User: What surface does this nanobody cover on its target, a Streptomyces acyl carrier protein?

Target: MTVPTVPTREEIVAQLAEILHEVAGVVPAEVTEEKSLVEELDVDSLAMAEVIVVAEERFGIELPEEEMKDMRTVLDIVIRVEKRAAS

Starting nanobody: QVQLVESGGGLVQAGGSLRLSCAASERTSSFLTAGWFRQAPGKEREFVAAILIKYGVTDYADSVKGRFTISRDNNKNTISLQMNSLKPEDTAVYYCAAYKYPGRPRLAESYDHWGQGTQVTVSS

Predicted structure:
Amino acid sequence: MTVPTVPTREEIVAQLAEILHEVAGVVPAEVTEEKSLVEELDVDSLAMAEVIVVAEERFGIELPEEEMKDMRTVLDIVIRVEKRAAS
Amino acid sequence: QVQLVESGGGLVQAGGSLRLSCAASERTSSFLTAGWFRQAPGKEREFVAAILIKYGVTDYADSVKGRFTISRDNNKNTISLQMNSLKPEDTAVYYCAAYKYPGRPRLAESYDHWGQGTQVTVSS
């Protein structure tokens, strides 16, 4: 069986929590969909860009760089990963 | 084996400018993040600037923001630090550093590859 499966939302959130921990020191248990990346998780712009690059690699997708300004919450990243992984 | 070599250090008067370069032994696109750190005598090494190689997004220590600019040159496999409006407190050995795997850009521990350093001296 070599066809990749589309990750569930729960799997995406778990992997993003790991990435956020590695890149920004975020406590993984604090990562929920509703959390603001800047205001609640203290993710700055460089860390945000690194999160996006790492997510692209781990999910095998491309996320438009110009959309980074529109990714305010964890959910904003999740929905874009879902959209691109389903393509 | 990655090697990083800094150049461009020297003596400059306060208010002057200096440009540091960091030559990498492999393509800079192989790095996730590159940065500059500095260490003055008797002080701990401190973060100066970092750049995410793929997208060119940068971050700076508050003490250098607005005066220093980190950049990358894809054609020459170099990372540069343009230093303007230099002050005596900028006097330090400047180190180029880089890493390939996710890390925290402001933390020296995240960086796997380090140069030998180049001296910058700013006279009053």
């Amino acid at each position: 069986m070599t066809v990749p499966t589309v990750p569930t939302r729960e799997e995406i959130v778990a992997q993003l929590a790991e990435i956020l921990h590695e890149v920004a020191g975020v406590v993984p248990a604090e990562v929920t969909e509703e959390k603001s990346l800047v205001e609640e998780l203290d993710v700055d712009s460089l860390a945000m860009a690194e999160v996006i690059v790492v997510a692209e690699e781990r999910f095998g997708i491309e996320l438009p760089e110009e959309e980074m300004k529109d990714m305010r919450t964890v959910l904003d990243i999740v929905i874009r990963v879902e959209k691109r992984a389903a393509s | 084996q990655v090697q990083l070599v800094e150049s461009g250090g020297g003596l400059v008067q306060a208010g002057g400018s200096l440009r540091l370069s960091c030559a990498a032994s492999e393509r800079t696109s192989s790095f996730l993040t590159a940065g500059w750190f500095r260490q003055a005598p008797g002080k701990e090494r401190e973060f100066v600037a970092a750049i995410l190689i793929k997208y060119g997004v940068t971050d700076y220590a508050d003490s250098v923001k607005g005066r220093f600019t980190i950049s990358r040159d894809n054609n020459k496999n170099t990372i540069s630090l343009q230093m303007n409006s230099l002050k005596p407190e900028d006097t330090a050995v400047y180190y180029c550093a880089a890493y390939k795997y996710p890390g925290r850009p402001r933390l020296a521990e995240s960086y796997d590859h380090w140069g030998q350093g180049t001296q910058v001296t700013v006279s009053s």

Advisor: It covers a mostly helical patch where the target's hydrophobic Leu46, Ala49 and Val53 lie among the acidic Asp44, Glu50, Glu56 and Glu65. Every structure and outcome here is computed, and none is measured. Numbering is sequential along each chain and follows no antibody scheme. Each step starts from the working design, the best so far.

User: Do L32F and I51A together weaken or strengthen binding?

Advisor: They weaken predicted binding greatly. In CDR1, Phe32 lies against the target's Glu50 and Val53 as leucine does, and CDR2 position 51 still only grazes target Leu46. Elsewhere, binder Pro105 gains contact with Glu50, but binder Gly103 loses its backbone hydrogen bond to that residue, and binder Lys54 and Tyr99 lose packing. The pair may unsettle the loops.

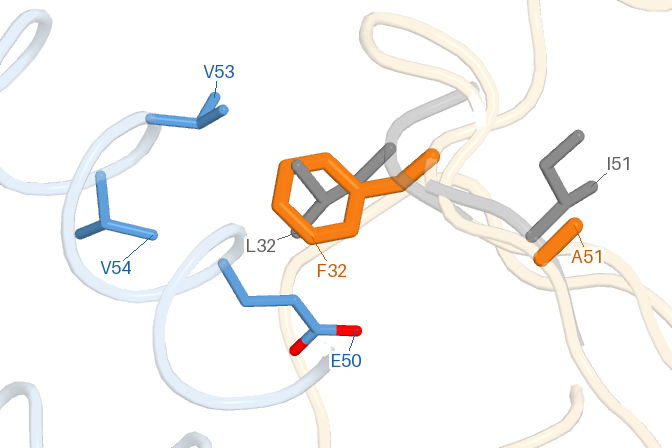
L32F and I51A near target Glu50, Val53 and Val54, with old side chains gray, new ones orange and target residues blue. These views use one predicted model apiece and draw its polar contacts as dashes; the text goes by what most predictions agree on, which may be fewer bonds.

User: Does Y55H strengthen or weaken the complex?

Advisor: It weakens the modelled complex. Tyr55 in CDR2 rests against the target's Val53, Glu65 and Met68 and hydrogen-bonds to its Glu56. Histidine bonds to Glu65 instead and loses Met68, suggesting that the smaller ring covers this patch less well.

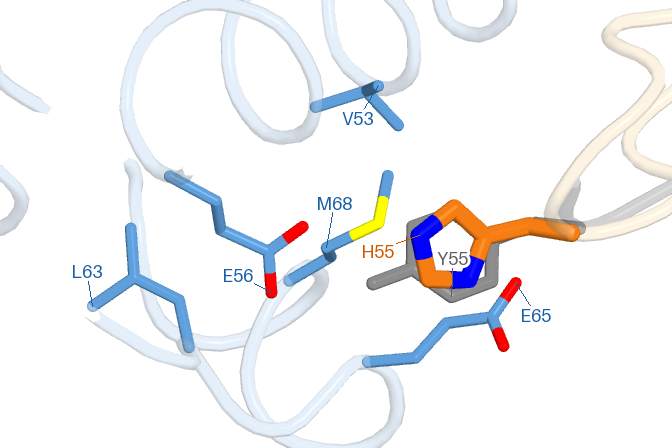
Y55H beside target Val53, Glu56, Glu65 and Met68.

User: If Y99N were the only difference, would binding remain the same?

Advisor: No, it is predicted to fall sharply. Tyr99 in CDR3 both leans on target Glu50 and hydrogen-bonds to it. Asparagine, probably too short to reach, makes no lasting contact, and binder Thr33 also loses its hydrogen bond to Glu50.

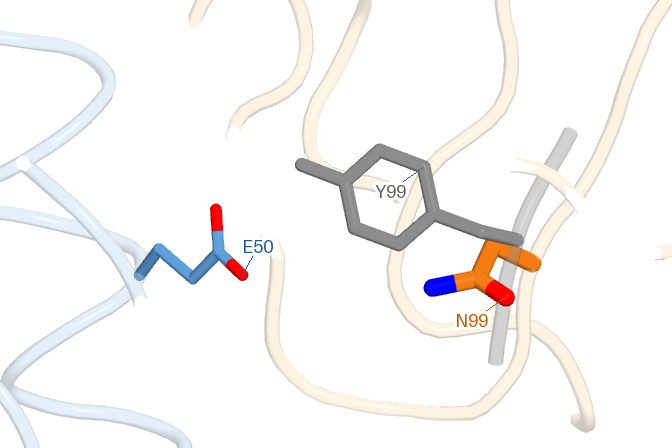
Y99N beside target Glu50.

User: Do P102A and R104Y give better affinity than the working design has?

Advisor: No, far poorer predicted affinity. In CDR3, Pro102 sits against the target's Glu22 and Val54, and Arg104 against its Gly25. The variant cannot be placed reliably on the target, so its contacts are unknown. Losing proline's rigidity might loosen the loop, but either change could be responsible.

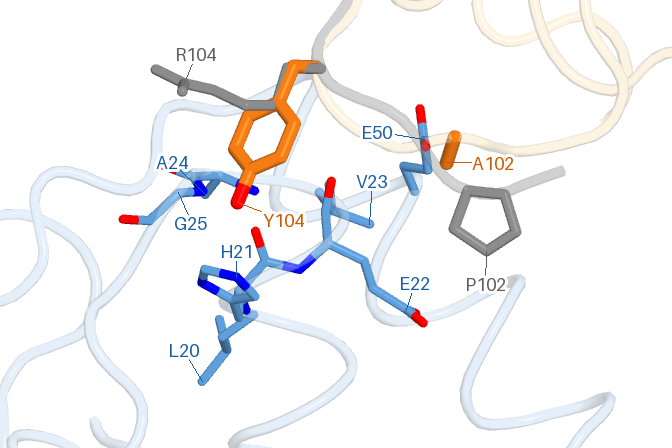
P102A and R104Y, with the variant laid onto the earlier design's pose, near target Glu22, Gly25 and Glu50.

User: Suppose Y55W and Y99K were introduced. What would happen to binding?

Advisor: It is expected to improve. Binder Trp55 gives up tyrosine's hydrogen bond to target Glu56, but its broader ring adds the target's Ala49 and Ile52 while keeping Val53, Glu65 and Met68. Binder Lys99 replaces tyrosine's contacts at target Glu50 with a salt bridge. Wider hydrophobic coverage and charge pairing could both help, though this step cannot separate them. Both changes enter the working design.

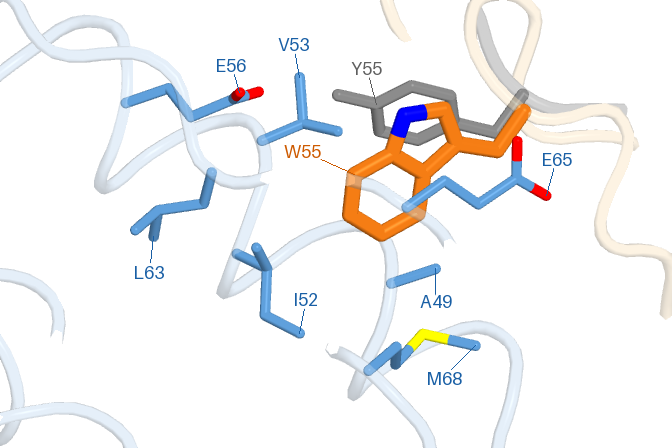
Y55W among target Ala49, Ile52, Val53, Glu65 and Met68.

User: Is the version with L52M and T58V a better binder than the working design?

Advisor: No, it is predicted to be poorer. In CDR2, Leu52 touches the target's Ala49 and Glu50, whereas methionine leaves Glu50 and adds Leu46 and Val53. Binder Val58 loses threonine's faint contact with target Ser45 and Leu46, and binder Gly103 loses its bond to Glu50. A looser hold on that glutamate may be the cost.

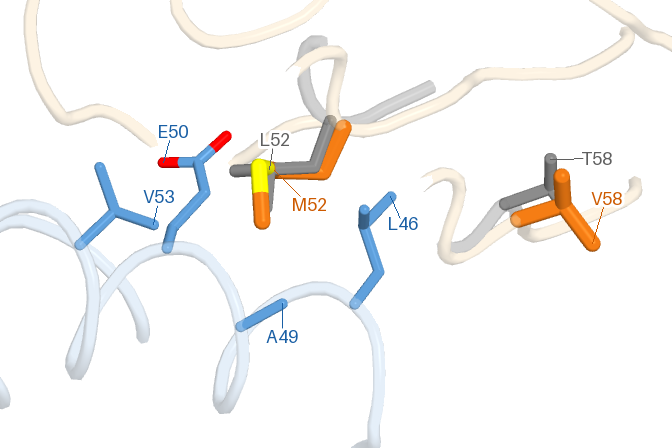
L52M and T58V near target Leu46, Ala49, Glu50 and Val53.

User: Do G103H and R104N weaken or strengthen binding?

Advisor: They weaken it in the prediction. Binder Gly103's backbone hydrogen bond to target Glu50 gives way to a histidine that only brushes the target's Glu22, Val23 and Glu50. Binder position 104, already loosely engaged, loses target Ala24 and Gly25. Glycine may permit the backbone shape that the bond needs, although its role is not isolated.

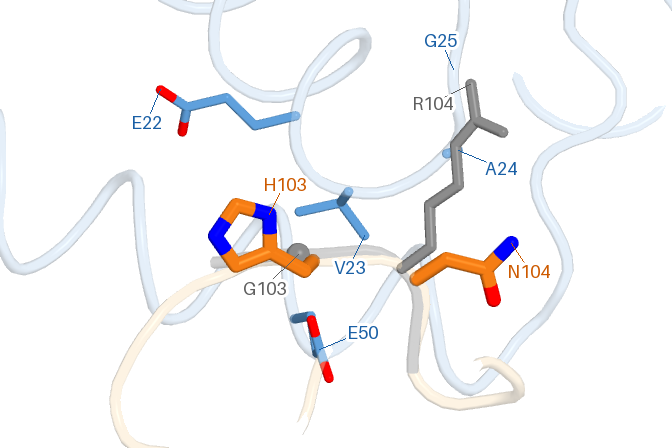
G103H and R104N near target Glu22, Val23 and Glu50.

User: Do W55L and K99H strengthen or weaken the complex?

Advisor: They greatly weaken the modelled complex. Binder Leu55 keeps the target's Val53 and Glu65 but loses Ala49, Ile52 and Met68. Binder His99, shorter than lysine and usually uncharged, only skims target Glu50. Losing both the packing and the salt bridge plausibly explains the drop.

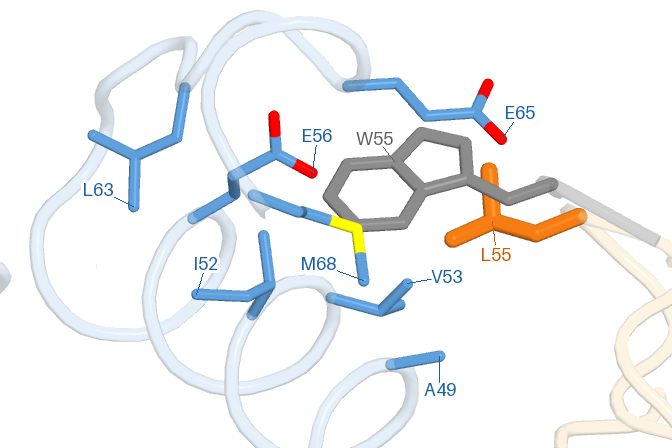
W55L among target Ala49, Ile52, Val53, Glu65 and Met68.

User: If L52H were the only difference, would binding remain the same?

Advisor: No, computed binding decreases steeply. Binder His52 touches target Ala49 and Glu50 just as leucine does, but binder Lys54 and Trp55 both lose their packing against target Val53. A flat, polar ring may fit poorly here and displace its neighbors.

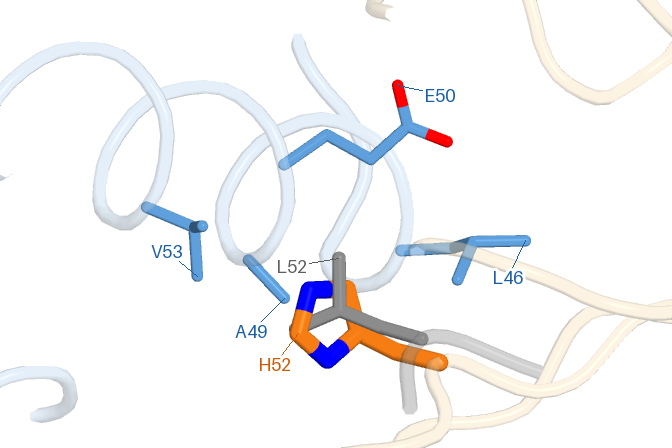
L52H beside target Ala49, Glu50 and Val53.

User: Do D59F and R104S give better affinity?

Advisor: No, much poorer predicted affinity. Asp59 in CDR2 touches target Leu46 and sits near the similarly charged target Asp44. Phenylalanine removes that like-charge pairing and adds target Ala49, while binder Arg106 gains a salt bridge to Asp44. Against that, binder Val57 loses Leu46, and binder Ser104 grazes less of the target than arginine does. These contacts do not explain so large a loss.

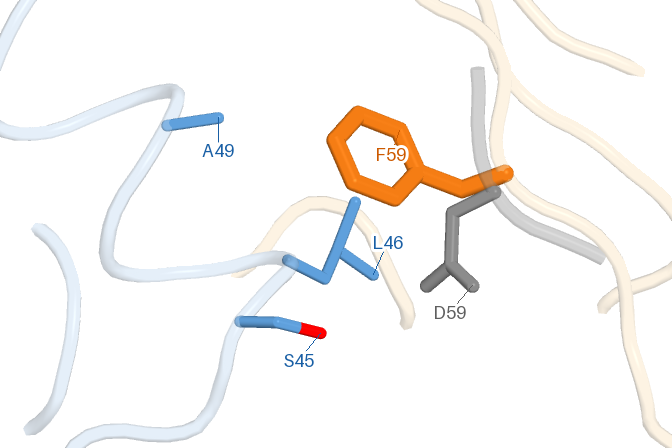
D59F, with the old binder laid onto the new pose, near target Ser45, Leu46 and Ala49.

User: Suppose L52D were introduced. What would happen?

Advisor: Binding is expected to weaken. Binder Asp52 keeps leucine's contact with target Ala49 but loses target Glu50, which may repel it. Alongside the methionine and histidine variants, this suggests that the site prefers leucine's branched, nonpolar shape.

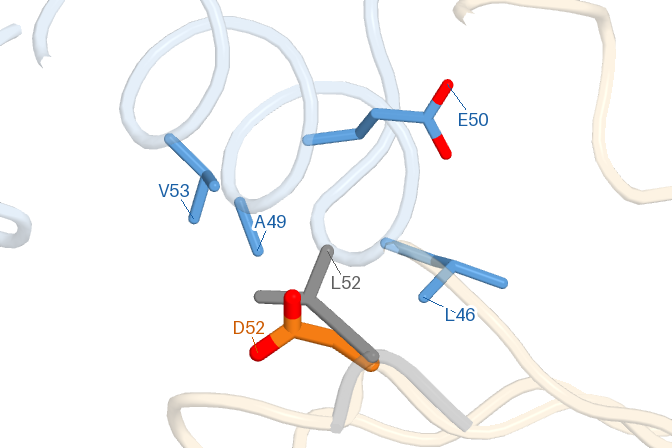
L52D beside target Ala49, Glu50 and Val53.

User: Is the version with W55Y and K99R a better binder?

Advisor: No, it is predicted to be poorer. Binder Arg99 preserves the salt bridge to target Glu50. Binder Tyr55 regains the hydrogen bond to target Glu56 but gives up the target's Ala49 and Ile52. That lost packing is a plausible cause, though arginine may also fit less well than lysine.

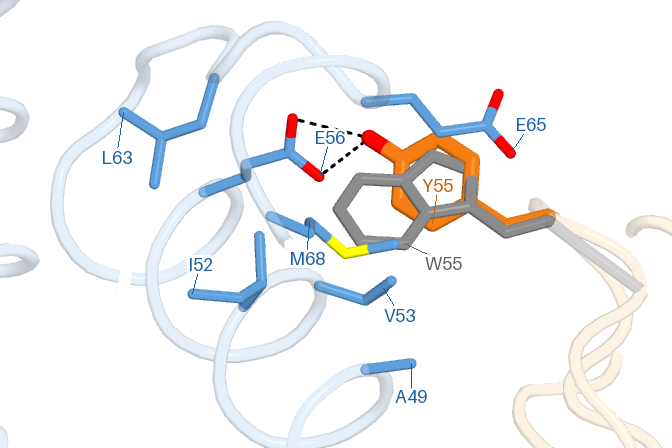
W55Y among target Ala49, Ile52, Val53, Glu56 and Met68.

User: Do K99Y and P105W weaken or strengthen binding?

Advisor: They weaken predicted binding. In CDR3, Pro105 touches only target Leu46, while tryptophan also covers the target's Asp44 and Ala47. Binder Tyr99, however, trades the salt bridge to target Glu50 for a hydrogen bond and packing. The lost charge may outweigh the added surface, or tryptophan may itself be unsuitable.

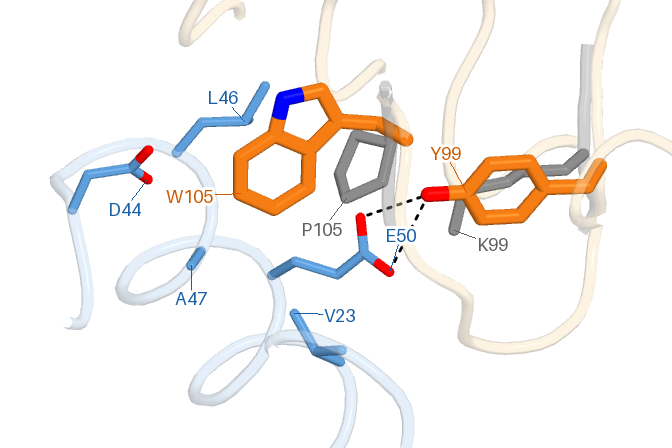
K99Y and P105W near target Asp44, Leu46, Ala47 and Glu50.

User: Does R104T strengthen or weaken the complex?

Advisor: It strengthens the modelled complex. Binder Arg104 only brushes the target from Glu22 to Gly25, whereas threonine hydrogen-bonds to the backbone of target Val23. One defined bond from a short side chain may be worth more than several glancing contacts from a flexible one. Thr104 joins the working design.

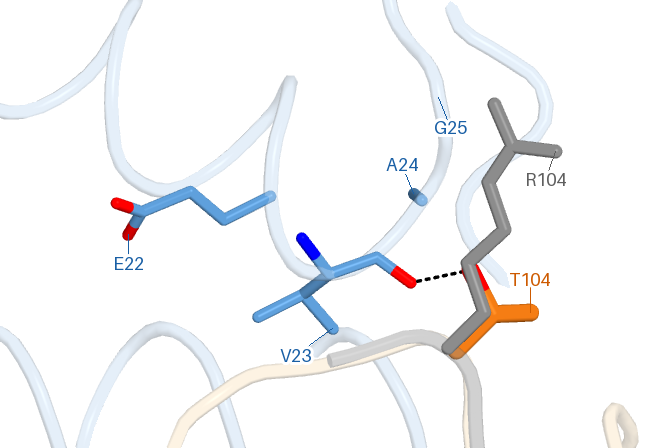
R104T beside target Glu22, Val23, Ala24 and Gly25.

User: If T104R and P105Y were the only differences, would binding remain the same?

Advisor: No, it is predicted to increase. Binder Arg104 gives up the bond to target Val23 and settles against target Ala24. Binder Tyr105 keeps proline's contact with target Leu46, adds Asp44 and Ala47, and hydrogen-bonds to Asp44. Binder Leu52 also gains Leu46. Since restoring arginine leaves P105Y as the only difference from the working design before R104T, the gain over that design belongs to tyrosine. Both changes are carried forward.

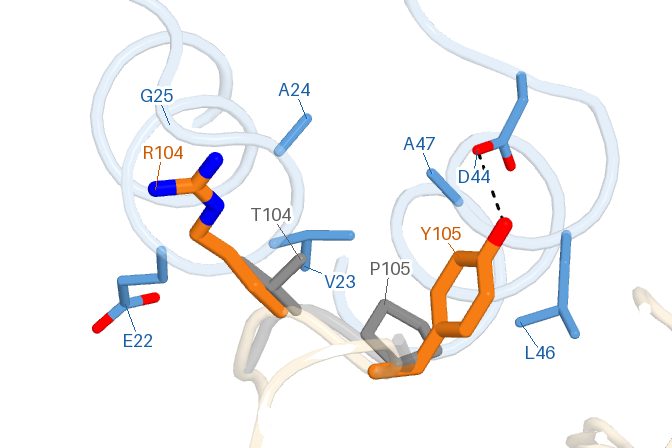
T104R and P105Y near target Val23, Ala24, Asp44, Leu46 and Ala47.

User: Do I51V and R104F give better affinity?

Advisor: No, predicted affinity is about equal. Binder position 51 grazes target Leu46 either way. Binder Phe104 keeps target Ala24 and adds Gly25, while binder Gly103 loses its bond to target Glu50. These effects may cancel, and the working design stays as it is.

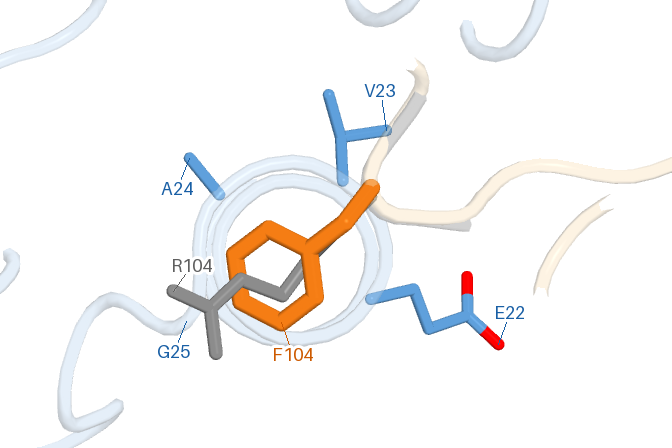
R104F beside target Glu22, Val23, Ala24 and Gly25.

User: Which design is best overall?

Advisor: The one that differs from the start by Y55W, Y99K and P105Y. It is predicted to bind far better than the starting nanobody, and its interface is modelled with confidence.

Final nanobody: QVQLVESGGGLVQAGGSLRLSCAASERTSSFLTAGWFRQAPGKEREFVAAILIKWGVTDYADSVKGRFTISRDNNKNTISLQMNSLKPEDTAVYYCAAKKYPGRYRLAESYDHWGQGTQVTVSS

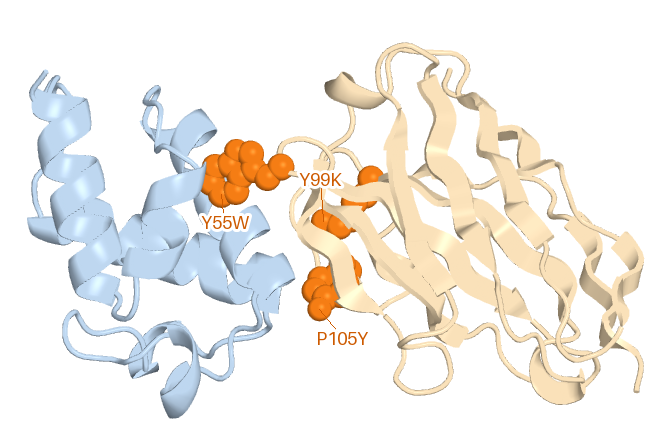
The whole final complex, with the target pale blue, the binder pale orange and side chains that differ from the start as orange spheres.

User: What does this target want from a binder?

Advisor: The predictions favor covering its hydrophobic patch while giving nearby acids polar partners. Target Glu50 is central, taking a salt bridge from binder Lys99 and hydrogen bonds from binder Thr33 and the Gly103 backbone. On the binder, they favor a broad tryptophan at 55 spanning the target's Ala49, Ile52, Val53 and Met68, leucine at 52, and tyrosine at 105 to cover target Leu46 and bond to Asp44. Binder Lys54 pairs with target Glu56, though no step varies it. Binder position 104 is more tolerant, with arginine, threonine and phenylalanine all appearing in designs that fare well.

The predictions disfavor smaller side chains at binder position 55, short uncharged ones at 99 and polar ones at 52. Replacing the binder's Leu32, Asp59, Pro102 or Gly103 also calls for caution, although each is changed only alongside another residue.